# Mutations in a minibinder against a Brachyspira O-linked GlcNAc transferase

Target sequence: MISEENKYFYSALSNIQNKKYDEAIGDLLKVIEIDNDNLDAYHNLARVYYEIKDYDKAIETYNKSIEIYPHDSDTYYYRAEVYMAKKDYDKAIEDLEKAIVKNKAYSDAYYLMSVAYRKKRNIKKLLNI

Starting binder: MSLAERLIKAAESAESQKQVVNVLKALMASNLPSKEQERVFSVSIAEYRRAEPEEHRKKLKSL

All structures and binding outcomes here were computed from modelled complexes, not measured.

## Serine 34 to methionine and tyrosine 48 to histidine

This variant was a far poorer predicted binder than the starting design. In the binder's third helix, Met34 only grazed target Met1, against which serine had packed. His48 still met target Leu13, but the pose shifted, perhaps because a smaller, more polar ring suited that leucine less well.

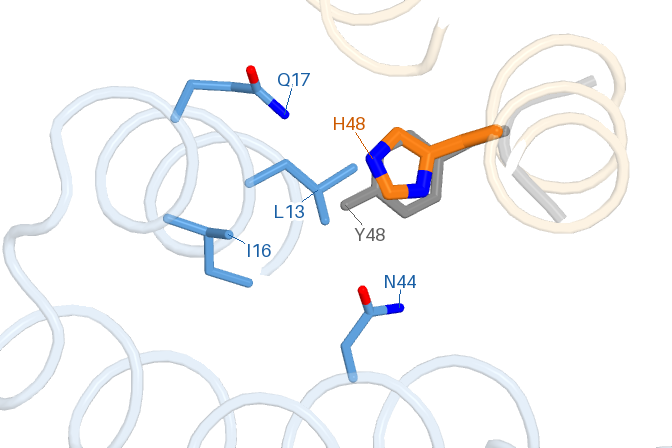
Tyrosine 48 to histidine near target Leu13 and Ile16, with the old side chain gray, the new one orange and target residues blue. Throughout, dashed lines are the polar contacts of just the one model drawn; some don't hold up in repeat predictions, and the text doesn't count them.

## Lysine 18 to arginine and leucine 24 to isoleucine

Predicted binding was much weaker with these second-helix mutations. Arg18 gained contact with target Gln17 and Ile24 stayed against target Tyr10, while binder His56 lost its hydrogen bond to target Arg47. Isoleucine's branching may have fitted the helix poorly, but the contacts offered no clear explanation.

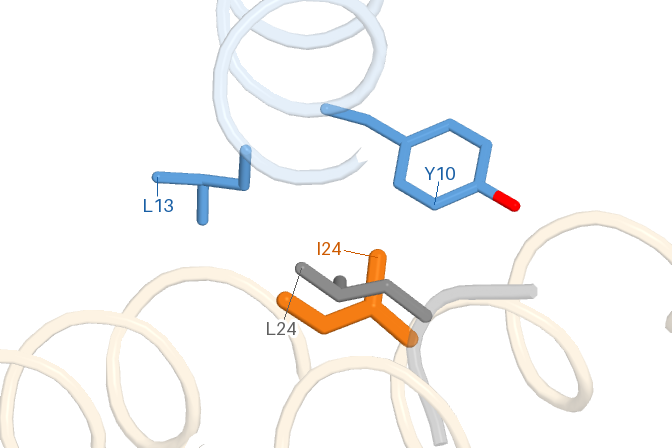
Leucine 24 to isoleucine beside target Tyr10 and Leu13.

## Glutamate 38 to aspartate, isoleucine 45 to methionine and tyrosine 48 to tryptophan

These third-helix mutations were computed to be strongly unfavorable. The shorter Asp38 kept a hydrogen bond to target Asn6 but lost one to the Ser3 backbone. Met45 additionally reached target Leu13, and Trp48 added target Ile16 and a hydrogen bond to Asn44. Binder Ser34, Glu52 and Arg57 each lost packing, suggesting that central bulk unsettled both ends of the helix.

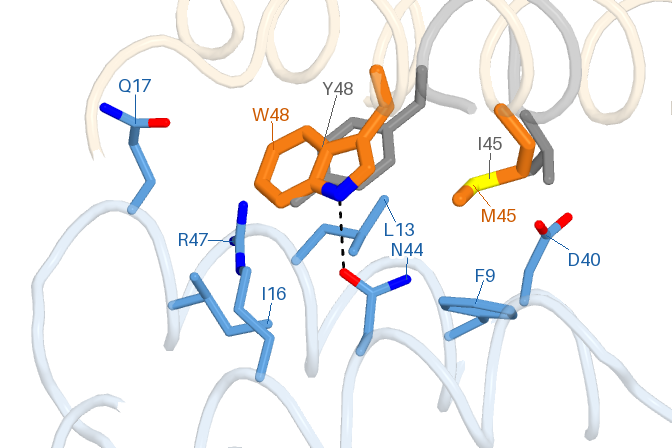
Tyrosine 48 to tryptophan and isoleucine 45 to methionine near target Phe9, Leu13, Ile16 and Asn44.

## Glutamate 52 to tyrosine, histidine 56 to arginine and lysine 58 to glutamate

The modelled interaction got stronger, and this variant became the running best. Late in the third helix, Tyr52 replaced glutamate's salt bridge to target Arg47 with a hydrogen bond and still lay against Arg47 and Tyr78, plausible partners for an aromatic ring. Arg56 traded histidine's hydrogen bonds and packing for a salt bridge to target Glu81, despite approaching the like-charged Arg47. Position 58 made no lasting contact. No mutation could be credited alone.

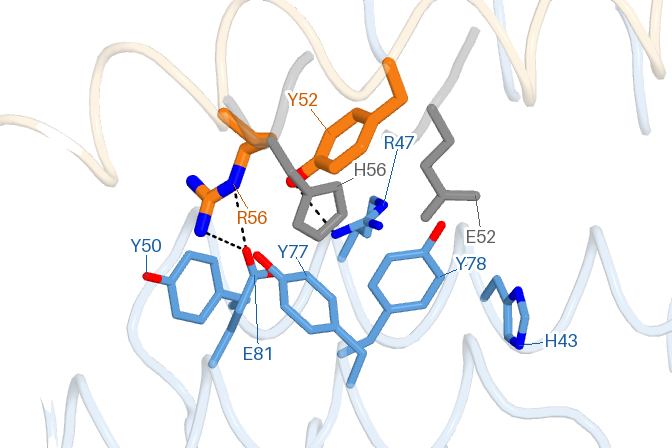
Histidine 56 to arginine and glutamate 52 to tyrosine near target Arg47, Tyr78 and Glu81.

## Lysine 9 to serine and serine 62 to lysine

Predicted binding was essentially unchanged, and the running best stood. Neither position, in the first and third helices respectively, engaged the target steadily before or after mutation.

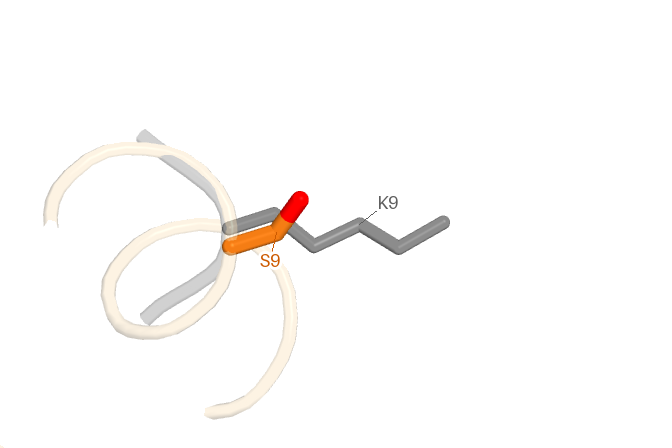
Lysine 9 to serine, with no target residue near enough to draw.

## Isoleucine 45 to phenylalanine and tyrosine 52 to glutamine

This pair was expected to reduce affinity sharply. The variant could not be placed reliably on the target. Ile45 had rested against target Phe9 and Asp40, where a rigid ring may have been too large, while Gln52 removed the aromatic surface facing target Arg47 and Tyr78.

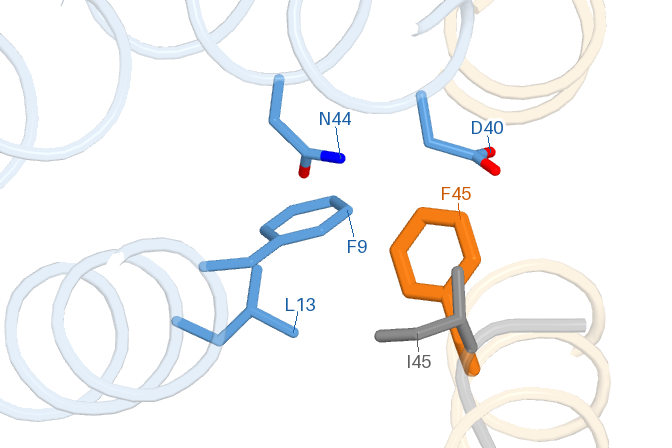
Isoleucine 45 to phenylalanine near target Phe9 and Asp40, with the variant superimposed on the earlier pose.

## Lysine 18 to asparagine, methionine 28 to glutamine and leucine 60 to tyrosine

The result was a much poorer predicted binder than the running best. Asn18 gained hydrogen bonds to target Gln17, and Tyr60, near the binder's C-terminus, added packing and a backbone hydrogen bond with target Tyr111. In the second helix, however, Gln28 kept only target Tyr10, whereas methionine had also covered Ile2 and Lys7. Losing that nonpolar cover may have outweighed the additions.

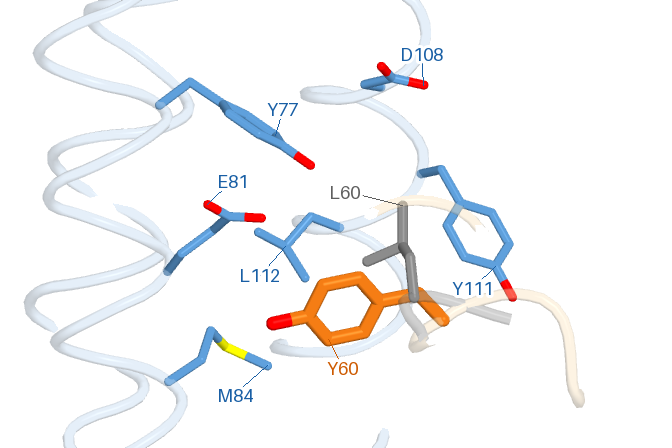
Leucine 60 to tyrosine near target Tyr111 and Leu112.

## Glutamine 37 to glutamate and lysine 61 to asparagine

These third-helix mutations made the modelled interaction much weaker. Gln37 had hydrogen-bonded to the backbone of target Ile2; glutamate, which lacks the amide's donor group, merely lay against that residue. Position 61 remained marginal to target Tyr111. Binder Glu38 also lost a hydrogen bond to target Ser3, and binder Leu60 left target Leu112, suggesting a wider disturbance.

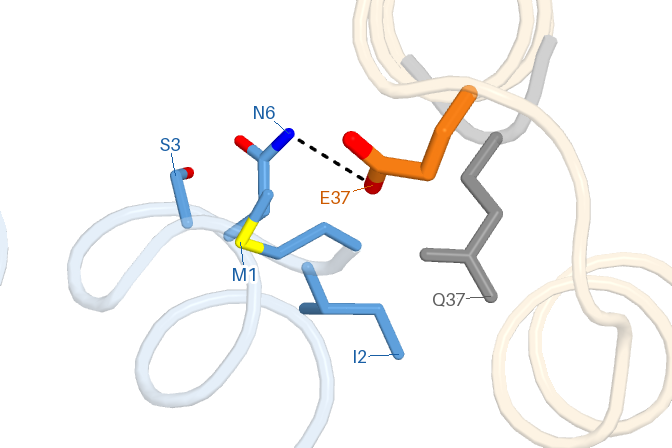
Glutamine 37 to glutamate beside target Met1, Ile2 and Ser3.

## Leucine 24 to valine, arginine 56 to tyrosine and leucine 60 to phenylalanine

This combination was computed to be highly unfavorable. No dependable pose emerged, so any explanation was tentative. Valine shortened the side chain facing target Tyr10, Tyr56 removed the charge paired with target Glu81, and Phe60 introduced a ring where leucine had met target Leu112.

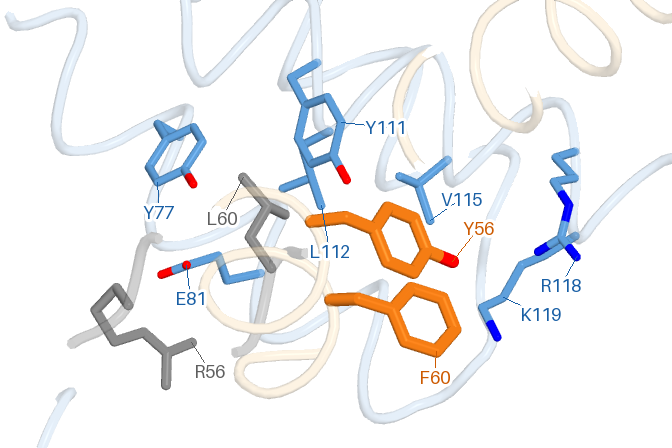
Leucine 60 to phenylalanine and arginine 56 to tyrosine near target Glu81, Tyr111 and Leu112.

## Glutamate 38 to lysine and arginine 49 to glutamate

Predicted binding was far weaker after these third-helix charge reversals. The bound arrangement was uncertain. Glu38 had accepted hydrogen bonds from target Ser3 and Asn6, which lysine's side chain cannot do. Arg49 had formed a salt bridge with target Asp40, which glutamate would probably repel.

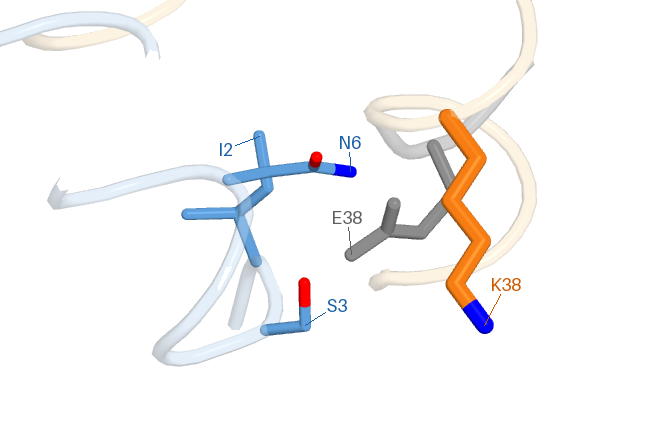
Glutamate 38 to lysine near target Ser3 and Asn6, with the variant superimposed on the earlier pose.

## Lysine 9 to serine and proline 53 to lysine

This variant was a better predicted binder and became the running best. Proline had made no steady target contact, whereas Lys53 formed a salt bridge with target Asp74, and binder Leu60 additionally met target Asp108. Ser9 remained off the interface and had appeared in a neutral pair earlier, so position 53 was the likelier cause. Removing proline may also have regularized the third helix.

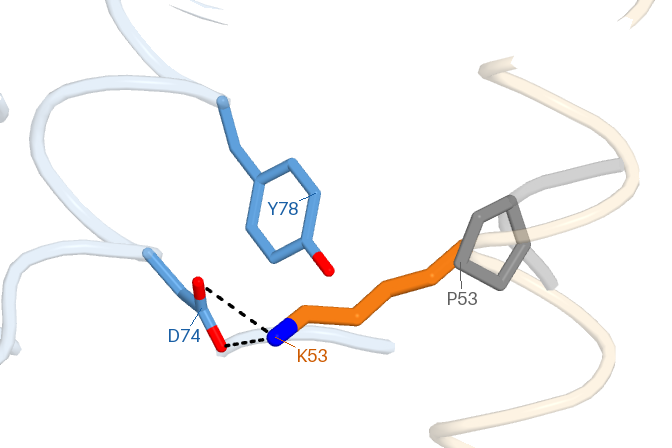
Proline 53 to lysine beside target Asp74 and Tyr78.

## Serine 9 to glutamate and glutamate 38 to lysine

The modelled interaction was about as strong as that of the running best, which was retained. Glu9 stayed clear of the target, and Lys38 gave up glutamate's contacts with target Ile2, Ser3 and Asn6. New contacts, including a hydrogen bond from binder Gln17 to target Arg47, may have compensated. This tolerance pointed to Glu49 as the likelier problem in the earlier double reversal, although the backgrounds differed.

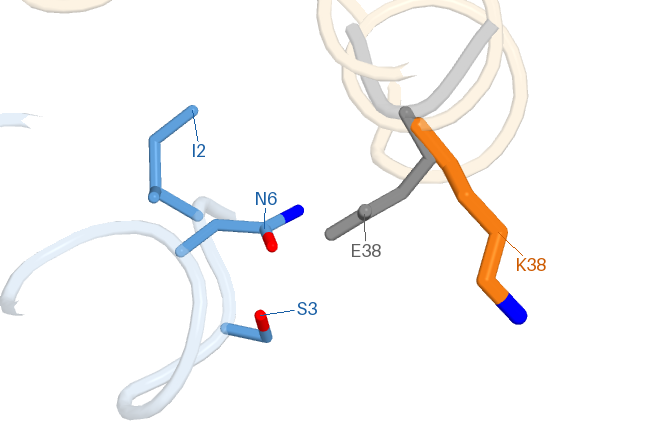
Glutamate 38 to lysine near target Ile2, Ser3 and Asn6.

## Leucine 24 to phenylalanine, lysine 25 to proline and arginine 49 to lysine

A large reduction in affinity was expected from these mutations. Phe24 reached target Leu13 as well as Tyr10, and Lys49 preserved the salt bridge to target Asp40. Pro25 lost most of lysine's contact with Tyr10 and, lacking a backbone amide hydrogen, may have distorted the second helix.

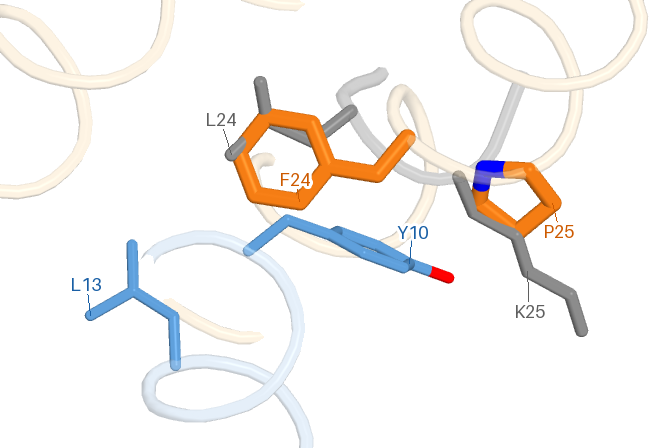
Leucine 24 to phenylalanine and lysine 25 to proline beside target Tyr10 and Leu13.

## Lysine 18 to threonine and lysine 25 to methionine

This second-helix pair was computed to be neutral and was not carried forward. Thr18 lay against target Gln17, as lysine had. Met25 only brushed target Tyr10, suggesting that losing this contact did not by itself explain the proline variant's outcome.

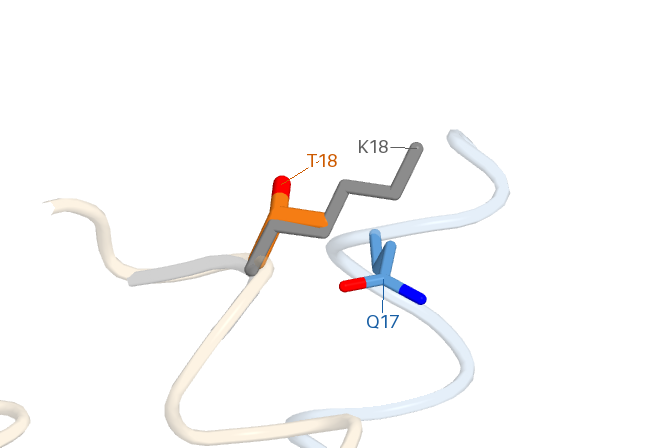
Lysine 18 to threonine beside target Gln17.

## Valine 21 to threonine and leucine 32 to valine

Predicted binding stayed level, leaving the running best in place. In the second helix, Thr21, similar in shape to valine, kept target Leu13 and added Gln17. Position 32, in the following loop, had no stable target contact with either side chain.

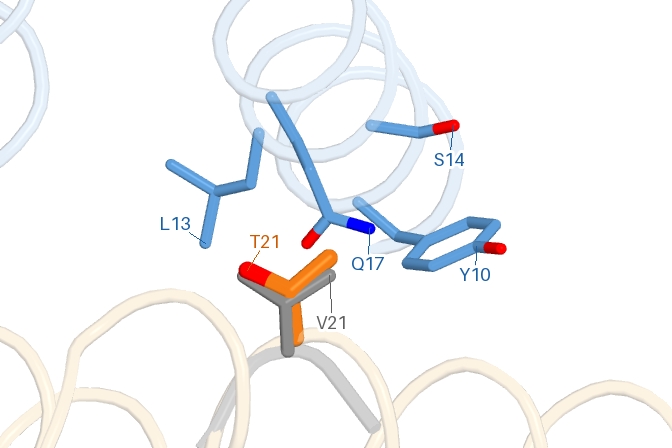
Valine 21 to threonine near target Leu13 and Gln17.

## Arginine 56 to alanine and arginine 57 to alanine

These mutations were expected to leave affinity much the same and were not retained. The alanines lost the salt bridges to target Glu81 and Asp108. Such pairs, late in the third helix, may have contributed little because water competes for exposed charges.

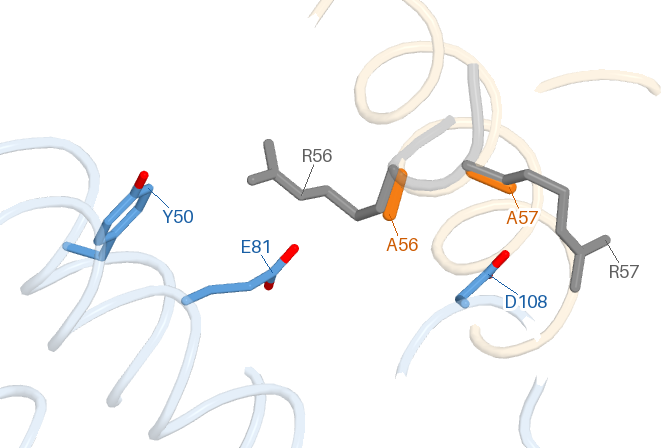
Arginine 57 to alanine and arginine 56 to alanine near target Glu81 and Asp108.

## Valine 21 to isoleucine and lysine 53 to arginine

The variant was neither a better nor a poorer predicted binder, and the running best remained. Ile21 kept target Leu13 and added Gln17. Arg53 exchanged the salt bridge to target Asp74 for packing against Tyr106, hinting that the earlier gain owed something to removing proline.

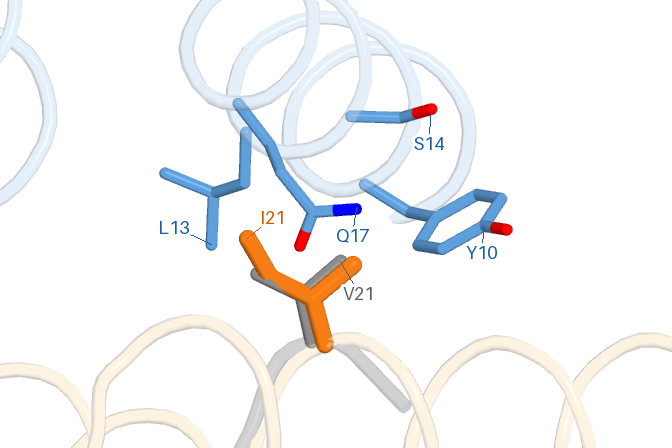
Valine 21 to isoleucine near target Leu13 and Gln17.

## The final design

The best design carried lysine 9 to serine, glutamate 52 to tyrosine, proline 53 to lysine, histidine 56 to arginine and lysine 58 to glutamate. Its predicted binding was far stronger than the starting design's, and its interface was modelled with confidence.

Final binder: MSLAERLISAAESAESQKQVVNVLKALMASNLPSKEQERVFSVSIAEYRRAYKEERREKLKSL

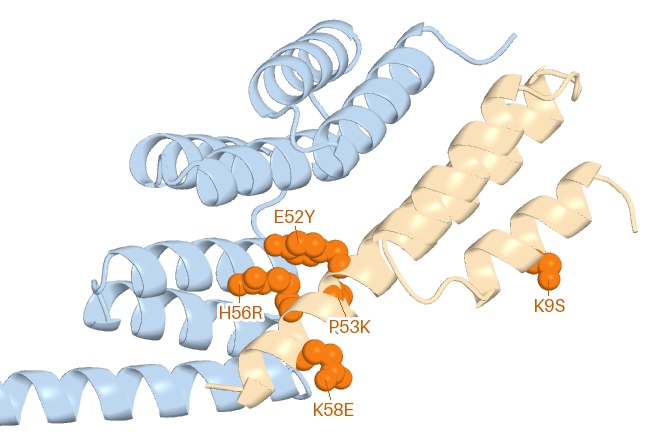
The final complex, with the target pale blue, the binder pale orange and side chains differing from the start as orange spheres.

## What the predictions favored

The predictions favored nonpolar cover for target Ile2, Phe9, Tyr10 and Leu13, supplied by binder Leu24, Met28, Phe41, Ile45 and Tyr48, although Phe41 was never varied. Polar preferences appeared to be an amide at binder position 37 for the target's Ile2 backbone and a positive charge at 49 for Asp40. Farther along, the favored combination was Tyr52 against target Arg47 and Tyr78, with lysine or arginine replacing proline at 53.

Binder positions 9, 18, 21, 32, 38, 56, 57 and 62 each tolerated at least one substitution. The predictions argued against proline at 25, acids at 37 or 49, a polar residue at 28, aromatic rings at 45 or 60, and replacing Leu24 or Tyr48. Each of these warnings came from variants with several mutations, so individual blame remained an inference.